Redesigning a small helical binder against a restriction endonuclease

The target is a restriction endonuclease from Flavobacteriales, a member of the enzyme family that cuts DNA; the sequence shown may be one domain of it. The binder is a 63-residue miniprotein.

Target sequence: MAYKDGIVNSEKFSNTNPKILWILKEVNHDGDIEDWDMTSILQNLKTDYGIELGFEKTFAQIVHLSYGIINKKTWNEVPYHYNDPSIIDILNHIAYINVKKTSGGSTIHFSSLEKAYKENKEQLFSHINEINPDIIIYGGTYYLFETDNKEMLINKTIKHISAYHPSQRIITHELYYNQIYNQIYQ
Starting binder sequence: MTLEEKRKIFEEHKEEFREMALAMKKEEGLDGDNTEEEIEEDTLELEQHMAGIELFEEFLESI

Computed backbone of the complex, before any changes:
């Protein structure tokens, strides 16, 4: 079984507007992810107390923003996932891919991520074109794609949003939300 | 500008980007008990984000 990412739930994605694709760097895991199906994992992250332990750092912000963008809610209007776990279901309405299809160590350098992008470029763009999103949110990955997008993407109307990785510690979660949301709904 | 050119700039200005990441974290109140590894990760995240901004070349003139 090979690593799988992409559209989390095809039926729900096809009926959702806007269609959001998140492009991140890698799965942050100490072990081998060769047989992981991220689409199945993301369908099953909801618990009675919020997002499954170990996934919160990355997926809390993805859930919050995707819910807010799809439902046109401002930062203050979106509940935290541990107060309203139902919003975690928004993951079934998005697509999610990583540039690097293997797990990383504690730190991913420019050269390691750049190497993964170069090795996977044809597969990545083929997959993005198949997903055909309305919006791509690049979590620390836009710099890899920016010069190839025009040539490689079939859909010329996609909105491209450069962002920090969702687990970032540089700005507050509110500022992170607003920096992305306001590029869409300013 | 190519990815290789951008990477070279980040290597040549490593300490400047590190200080910028620390200043941003301080302004946001996120500068608590960071390890050196965490600071290195934050610096890399800032570099990768900055590499993708539309006005990157103008930013370089300011450092």
């Amino acid at each position: 079984m090979a690593y799988k990412d992409g559209i989390v739930n095809s039926e729900k994605f096809s009926n959702t507007n806007p269609k959001i694709l998140w492009i991140l760097k890698e799965v942050n895991h100490d072990g081998d992810i060769e047989d992981w199906d991220m689409t199945s994992i993301l369908q099953n992250l909801k618990t009675d107390y919020g997002i499954e332990l170990g996934f919160e750092k990355t997926f809390a912000q993805i859930v919050h923003l995707s819910y807010g963008i799809i439902n046109k809610k401002t930062w203050n209007e979106v509940p935290y996932h541990y107060n309203d776990p139902s919003i975690i279901d928004i993951l079934n309405h998005i697509a999610y891919i990583n540039v690097k299809k293997t797990s990383g160590g504690s730190t991913i350098h420019f050269s390691s991520l750049e190497k993964a992008y170069k090795e996977n470029k044809e597969q990545l763009f083929s997959h993005i074109n198949e997903i055909n999103p309305d919006i791509i949110i690049y979590g620390g990955t836009y710099y890899l794609f920016e010069t190839d997008n025009k040539e490689m993407l079939i859909n010329k109307t996609i909105k491209h949003i450069s962002a920090y990785h969702p687990s970032q510690r540089i700005i507050t979660h509110e500022l992170y939300y607003n920096q992305i949301y306001n590029q869409i709904y300013q | 500008m190519t990815l290789e050119e951008k990477r070279k700039i980040f290597e040549e200005h490593k300490e400047e980007f590190r200080e910028m990441a620390l200043a941003m974290k301080k302004e946001e109140g996120l500068d608590g008990d960071n390890t050196e590894e965490e600071i290195e990760e934050d610096t890399l995240e800032l570099e990768q984000h900055m590499a993708g901004i539309e006005l990157f070349e103008e930013f370089l003139e300011s450092i």

Every binding outcome in this document is a computational prediction, not a measured value, and the structures are computed as well.

The site on the target mixes greasy and charged ground. Phe110, Tyr143 and Ile170 offer hydrophobic and aromatic surface, while Lys25, Glu114, Glu146 and Arg169 supply charge. The binder meets it mainly with its first two helices. In helix 1, Lys6 pairs with the target's Glu146, Arg7 with its Glu114, and Glu28 bonds to Thr172. In helix 2, Glu41 and Asp42 form salt bridges with Arg169, Glu45 forms one with the target's Lys25, and Gln48 bonds to Lys25 and Tyr143. Each design below starts from the best design so far.

The first edit is I53T, in the loop after helix 2. For this variant, binding to the target probably improves. Ile53 has no steady contact with the target, and Thr53 only grazes Ser162. Elsewhere, the binder's Gln48 trades its hydrogen bond with Tyr143 for one to the backbone of Ile108. A smaller, more polar side chain may simply suit this thinly covered edge better. Thr53 is carried forward.

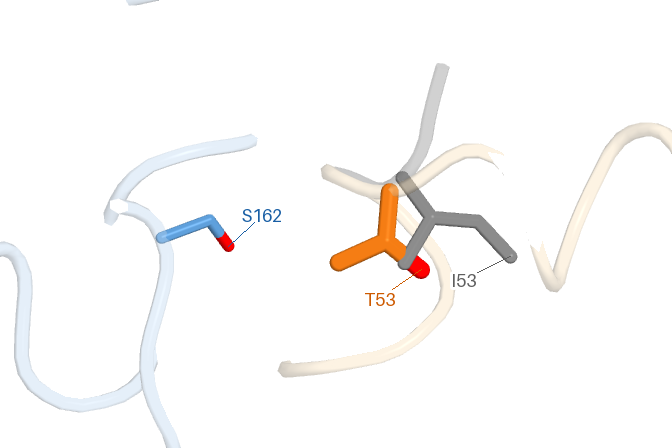
Close-up of I53T, with the old side chain in gray, the new one in orange and the target's Ser162 in blue. Dashes in these pictures mark polar contacts in a single prediction; some don't hold up in repeat predictions, and the text doesn't count them.

Next comes E47K/Q48K/G52V, all in helix 2. Here is the call: predicted binding is sharply down. Glu47 lies against Phe110, and Lys47 loses that contact. Gln48 bonds to the target's Lys25 and to the backbone of Ile108; Lys48 keeps its place against Phe110 and Tyr143 but gives up both bonds. Val52 gains contact with Tyr142 and Tyr143, where Gly52 made only light touches. Glu45 also loses its salt bridge with the target's Lys25. Putting a positive Lys48 near that lysine probably hurts, though the three edits can't be separated. The best design so far stays as it was.

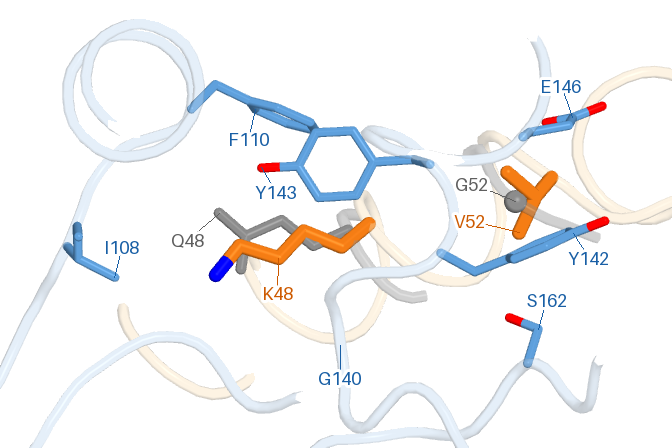
Close-up of Q48K and G52V, with target residues including Ile108, Phe110, Tyr142 and Tyr143.

The design E28Q/L44E/A51Y touches both main helices. Against the target, it is predicted to perform worse than the best design so far. In helix 1, Glu28 bonds to Thr172 through both that residue's backbone and its side chain; Gln28 still rests on Ile171 and Thr172 but makes neither bond. In helix 2, Leu44 sits against Thr107, His109 and Phe110, while Glu44 just brushes Ile108. Tyr51 covers Tyr143, as Ala51 does. A charged side chain is a likely poor match for the greasy face of Phe110, but the blame may be shared. None of these edits is kept.

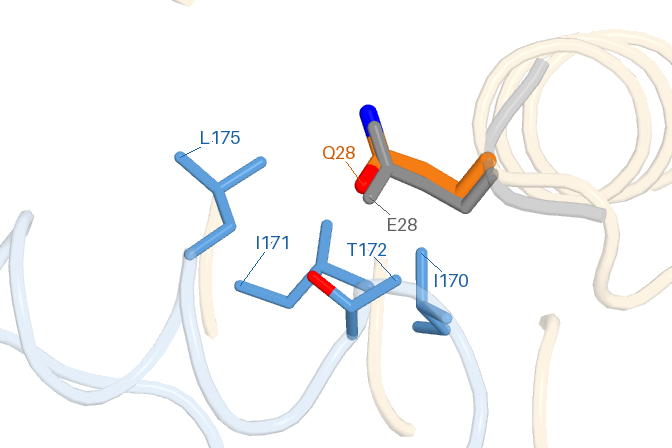
Close-up of E28Q, with the target's Ile170, Ile171, Thr172 and Leu175.

In K6Y/E28K/E41H, three charged residues change. Binding to the target is what is examined here, and the predicted result is a large loss relative to the best design so far. Lys6 has a salt bridge with Glu146; Tyr6 replaces it with a hydrogen bond and adds contact with Tyr143. Lys28 loses both bonds to Thr172 and is left with glancing contacts. Glu41 pairs with Arg169, whereas His41 bonds to Thr107 and, through its side chain, to the backbone of Ser106. Glu38 picks up a salt bridge with Arg169, but Glu45 loses its contacts with Tyr164 and His165. Weakened charge pairing may contribute, with no way to say which edit matters most. The earlier design remains the reference.

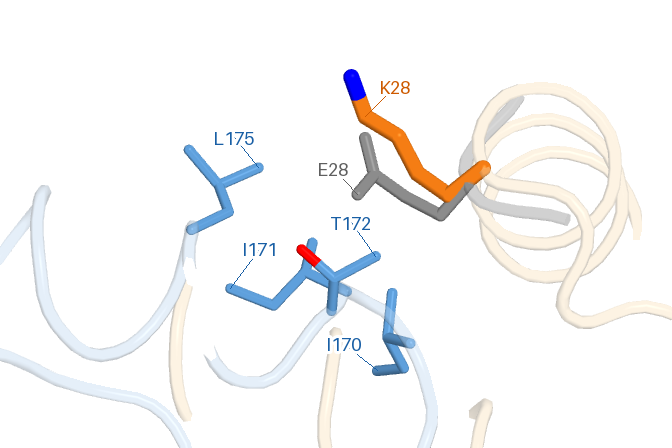
Close-up of E28K, with the target's Ile170, Ile171, Thr172 and Leu175.

The design L30T/D42E edits the loop between the helices and a position early in helix 2. It should bind the target less tightly than the best design so far, according to the model. Leu30 lies on Ile170 and Ile171. Thr30 keeps those contacts, adds Thr172, and bonds to the backbone of Arg169 and Ile170. Glu42 keeps Asp42's salt bridge with Arg169 and also reaches Ile170. Against these gains, Glu38 loses the hydrogen bond its own backbone makes to Arg169, and Glu28 loses its packing against Thr172. On balance, the contacts don't clearly explain the result. Leu30 and Asp42 stay.

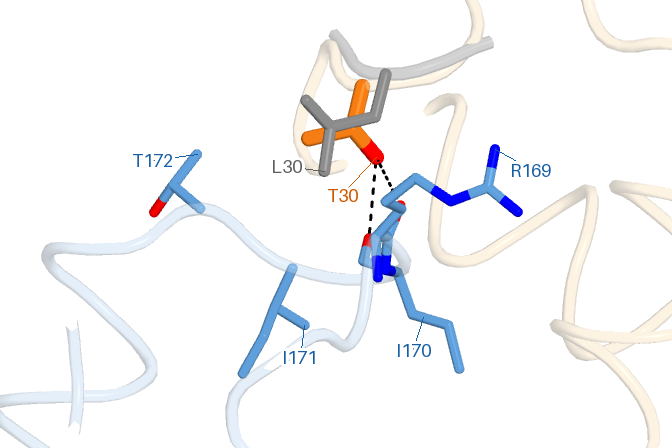
Close-up of L30T, with the target's Arg169, Ile170, Ile171 and Thr172.

E40T/T53R pairs a helix 2 edit with one in the loop that follows. For this variant, binding to the target probably deteriorates, and by a wide margin. Glu40 has no steady contact beforehand, and Thr53 only skims Ser162. The model gives no reliable placement for the variant, so there are no new contacts to read and the cause stays open. Neither edit is carried forward.

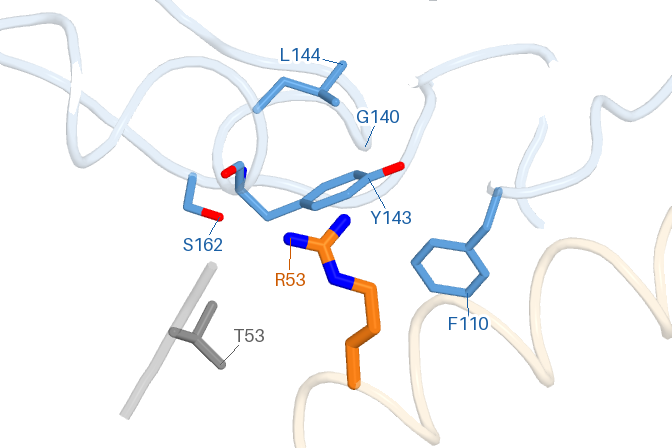
Close-up of T53R, laid onto the earlier design's pose, with target residues including Phe110, Tyr143 and Ser162.

E38D/Q48T makes two side chains in helix 2 shorter. Here is the call: predicted binding is down. Asp38 keeps the backbone hydrogen bond to Arg169 and adds a salt bridge with it. Thr48 still bonds to the target's Lys25 and rests on Phe110 and Tyr143, but loses Gln48's bond to the backbone of Ile108. Leu44 also drops its contact with His109. The shorter Thr48 may be the weaker part, though the edits were made together. Glu38 and Gln48 remain.

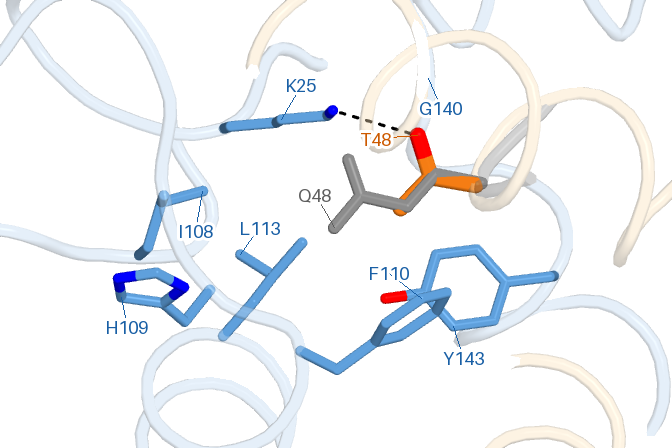
Close-up of Q48T, with target residues including Lys25, Ile108, Phe110 and Tyr143.

D42N is a single edit in helix 2. Against the target, this variant is predicted to perform worse than the best design so far. Asp42 forms a salt bridge with Arg169; Asn42 has none and rests on Ile170 instead. Around it, Glu41 loses its own salt bridge with Arg169, and Glu38 exchanges its backbone hydrogen bond to that arginine for a salt bridge. Asparagine carries no charge, so a weaker hold on Arg169 is the likely reason. Asp42 stays.

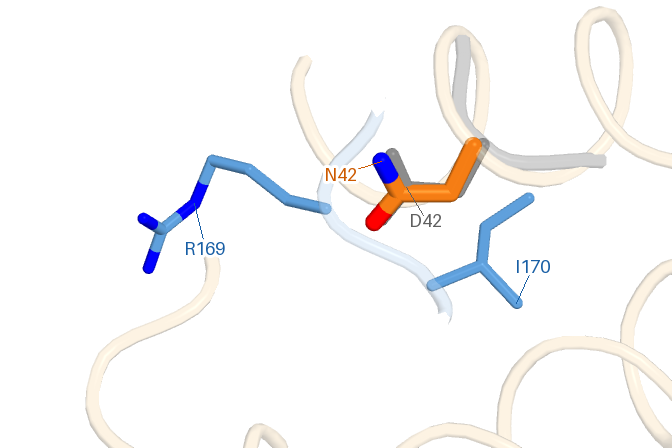
Close-up of D42N, with the target's Arg169 and Ile170.

E28N/H49Y changes one residue in each main helix. Binding to the target is what is examined, and the predicted result is a gain over the best design so far. Asn28 keeps its packing on Ile171 and Thr172 and its bond to the backbone of Thr172, losing only the bond to that residue's side chain. His49 bonds to the backbone of Ala163 and Tyr164; Tyr49 gives up those bonds but spreads over Ser162, Ala163 and Tyr164. The larger aromatic surface of tyrosine may be what pays here, though Asn28 could share the credit. Both edits are carried forward.

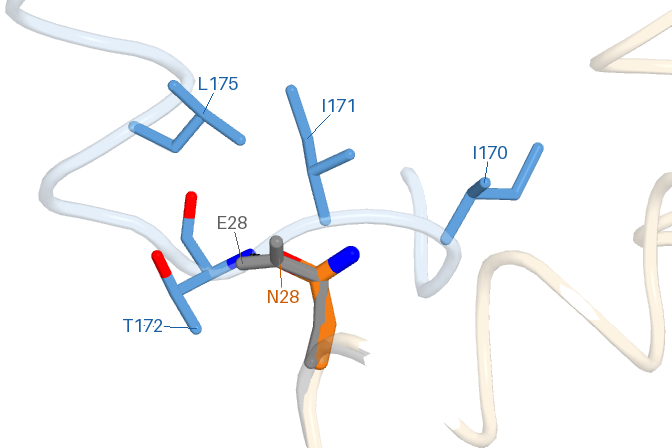
Close-up of E28N, with the target's Ile170, Ile171, Thr172 and Leu175.

N28S/G52V returns to position 28 and tries valine again at position 52. This variant should bind the target far less tightly than the best design so far, the model suggests. Before the change, Asn28 bonds to the backbone of Thr172, and Gly52 lightly touches Tyr142, Tyr143, Glu146 and Ser162. The variant has no trustworthy modelled pose, so the contacts can't show which edit does the damage. Asn28 and Gly52 are retained.

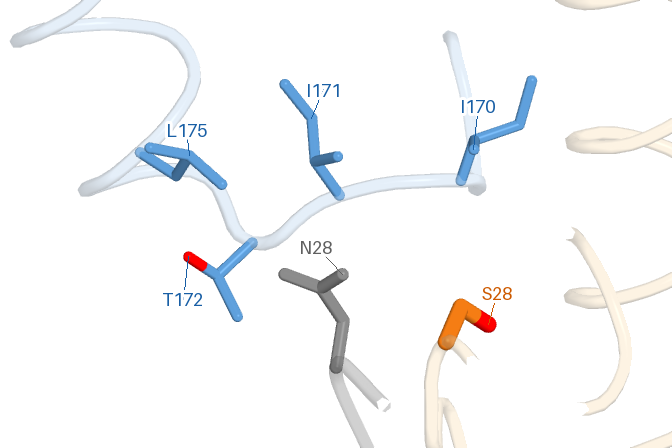
Close-up of N28S, laid onto the earlier design's pose, with the target's Ile170, Ile171, Thr172 and Leu175.

M24I/E38Q/E45Q combines a hydrophobic swap in helix 1 with two charge removals in helix 2. For this variant, binding to the target probably improves. Ile24 stays against Ile170, as Met24 did. Gln38 still rests on Arg169 but loses the backbone hydrogen bond. Glu45 has a salt bridge with the target's Lys25 and contacts at Tyr164, His165 and Ile170; Gln45 leaves all of these for Gln168. In return, the binder's Lys25 settles on Ile170 and Leu44 regains His109. The listed contacts don't account for a gain after such losses, and no single edit can claim it. All three are carried forward.

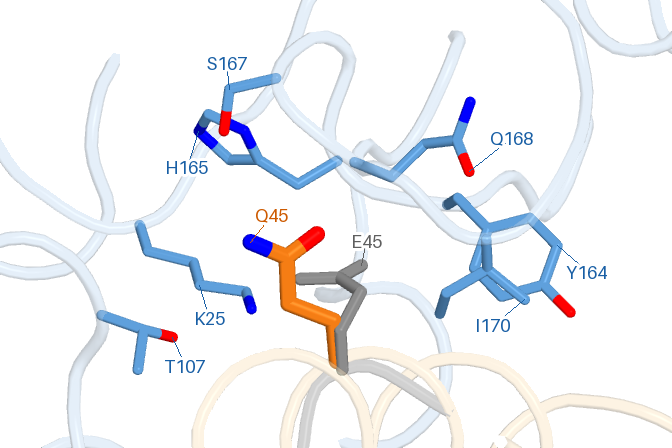
Close-up of E45Q, with target residues including Lys25, Tyr164, His165 and Gln168.

L3M/Q45E/L46K puts the glutamate back at position 45 alongside two new edits. Here is the call: predicted binding is sharply down. Met3, in helix 1, covers the same Glu114, Tyr143 and Leu144 as Leu3. Glu45 recovers its salt bridge with the target's Lys25 and its contacts around His165. Lys46 keeps Leu46's place on Tyr164 and adds a hydrogen bond, while Leu44 loses His109. Most visible contacts are kept or gained, so they don't explain the drop. Leu3, Gln45 and Leu46 stay.

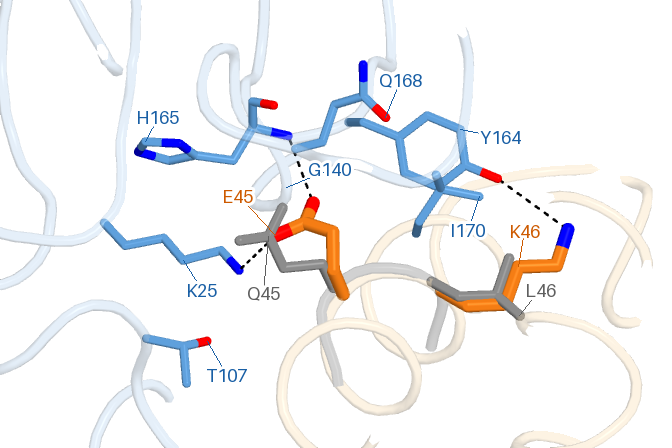
Close-up of Q45E and L46K, with target residues including Lys25, Tyr164, His165 and Gln168.

E61A is a single edit in helix 3. Against the target, this variant is predicted to perform on par with the best design so far. Neither Glu61 nor Ala61 has a steady contact with the target, which fits a position that matters little to binding. Glu61 is kept.

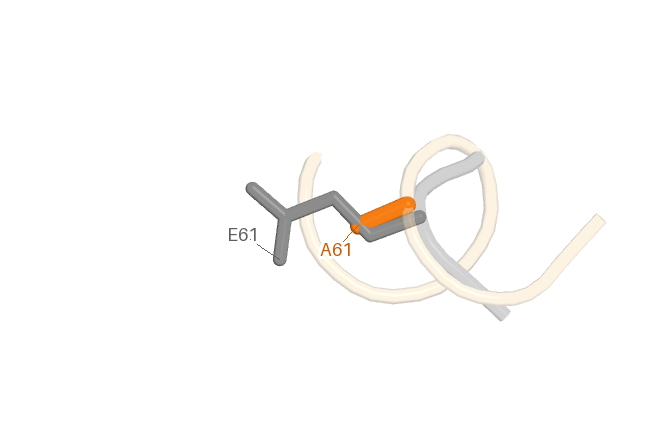
Close-up of E61A, where no target residue is close enough to be drawn.

E4D/Y49N shortens a side chain in helix 1 and removes an aromatic one in helix 2. Binding to the target is what is examined, and the predicted result is a large loss relative to the best design so far. Glu4 barely meets Glu114, but Asp4 sits close to it with the same negative charge, and Arg7 loses its salt bridge to that glutamate. Asn49 bonds to the backbone of Tyr164 but no longer covers Ser162 or Ala163. Losing the ring of Tyr49 is a plausible cause, as is the crowding of negative charge. Neither edit is kept.

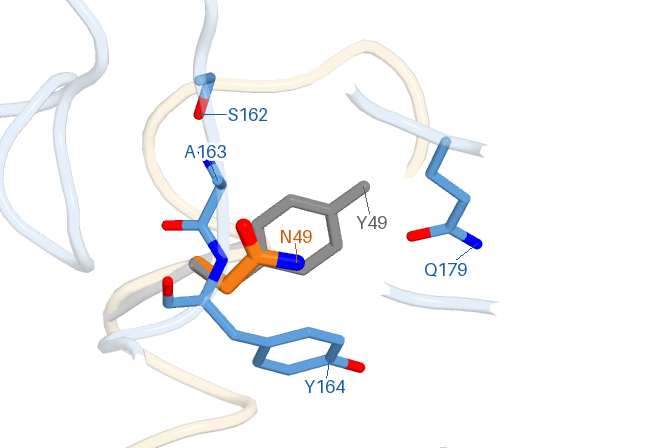
Close-up of Y49N, with the target's Ser162, Ala163, Tyr164 and Gln179.

L30F/L44R enlarges the loop residue and puts a charge in the middle of helix 2. It should bind the target less tightly than the best design so far, by the model's estimate. Phe30 keeps Leu30's contacts with Ile170 and Ile171 and adds Arg169. Arg44 bonds to His109 but abandons Thr107 and Phe110, and Gln48 loses its bond to the backbone of Ile108. Trading a greasy side chain for a charged one beside Phe110 is the likelier weakness, though the pair is untested separately. Both leucines stay.

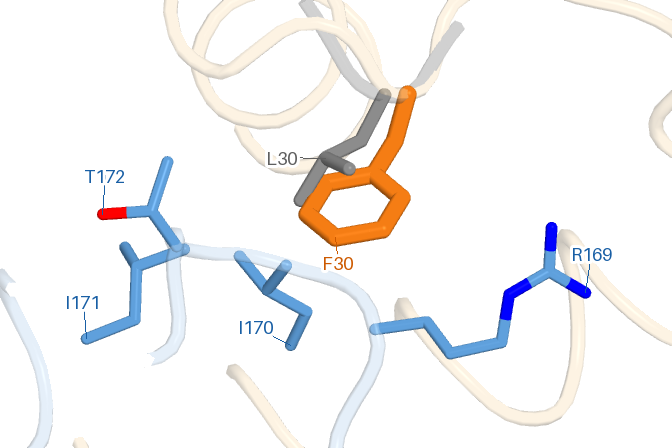
Close-up of L30F, with the target's Arg169, Ile170, Ile171 and Thr172.

E4Y/D42E/A51L spans both main helices. For this variant, binding to the target probably deteriorates. Tyr4 has no steady contact. Asp42, which in this design rests on Ile170, becomes a Glu42 that also reaches Arg169. Leu51 adds Phe110 to Ala51's contact with Tyr143. Yet Lys6 loses its salt bridge with Glu146, and Leu3 and Arg7 each lose a contact. That lost charge pair may outweigh the extra packing, whichever edit causes it. None is carried forward.

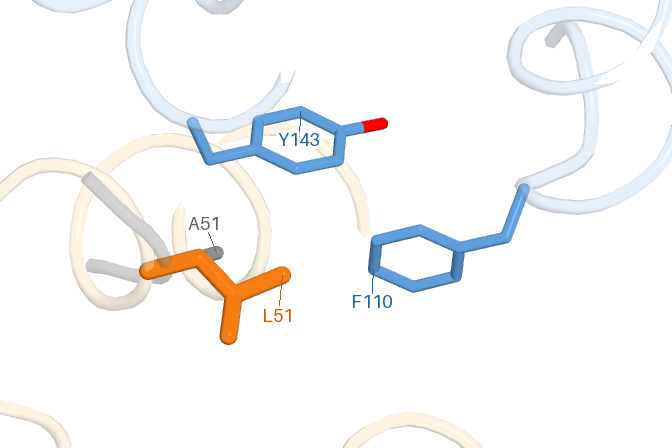
Close-up of A51L, with the target's Phe110 and Tyr143.

The overall best is therefore the design carrying M24I/E28N/E38Q/E45Q/H49Y/I53T, predicted to bind far better than the start.

Final binder sequence: MTLEEKRKIFEEHKEEFREMALAIKKENGLDGDNTEEQIEEDTLQLEQYMAGTELFEEFLESI

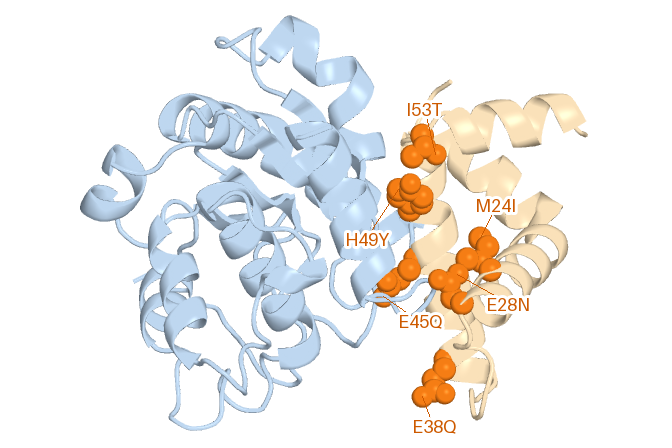
The whole final complex, with the target in pale blue, the binder in pale orange and the side chains that differ from the start as orange spheres.

What does this target want from a binder? The predictions favor a greasy side chain at position 44, against Phe110 and His109: both charged replacements come out worse, though always with other edits. Leucine at position 30 also holds up, since neither threonine nor phenylalanine helps in the pairs tried. Position 49 seems to want a broad aromatic residue over Ala163 and Tyr164, with tyrosine in the winning pair and asparagine in a losing one.

Polar positions look particular. Gln48 reaches both the target's Lys25 and the backbone of Ile108, and lysine or threonine there falls short in combination. Asn28 suits Thr172 in the company tested. At position 42, aspartate beats asparagine when tested alone, and glutamate brings no gain in two combinations. Lys6 and Arg7 are worth keeping opposite Glu146 and Glu114.

The predictions also favor leaving Gly52 and Ala51 small, since larger residues there appear only in losing designs. Threonine at position 53 is a clear if modest lesson, because it was tested alone. Avoid positive charge near the target's Lys25 and extra negative charge near Glu114. Finally, more contacts don't guarantee a better prediction: Gln45 sits in the best design with fewer of them than Glu45.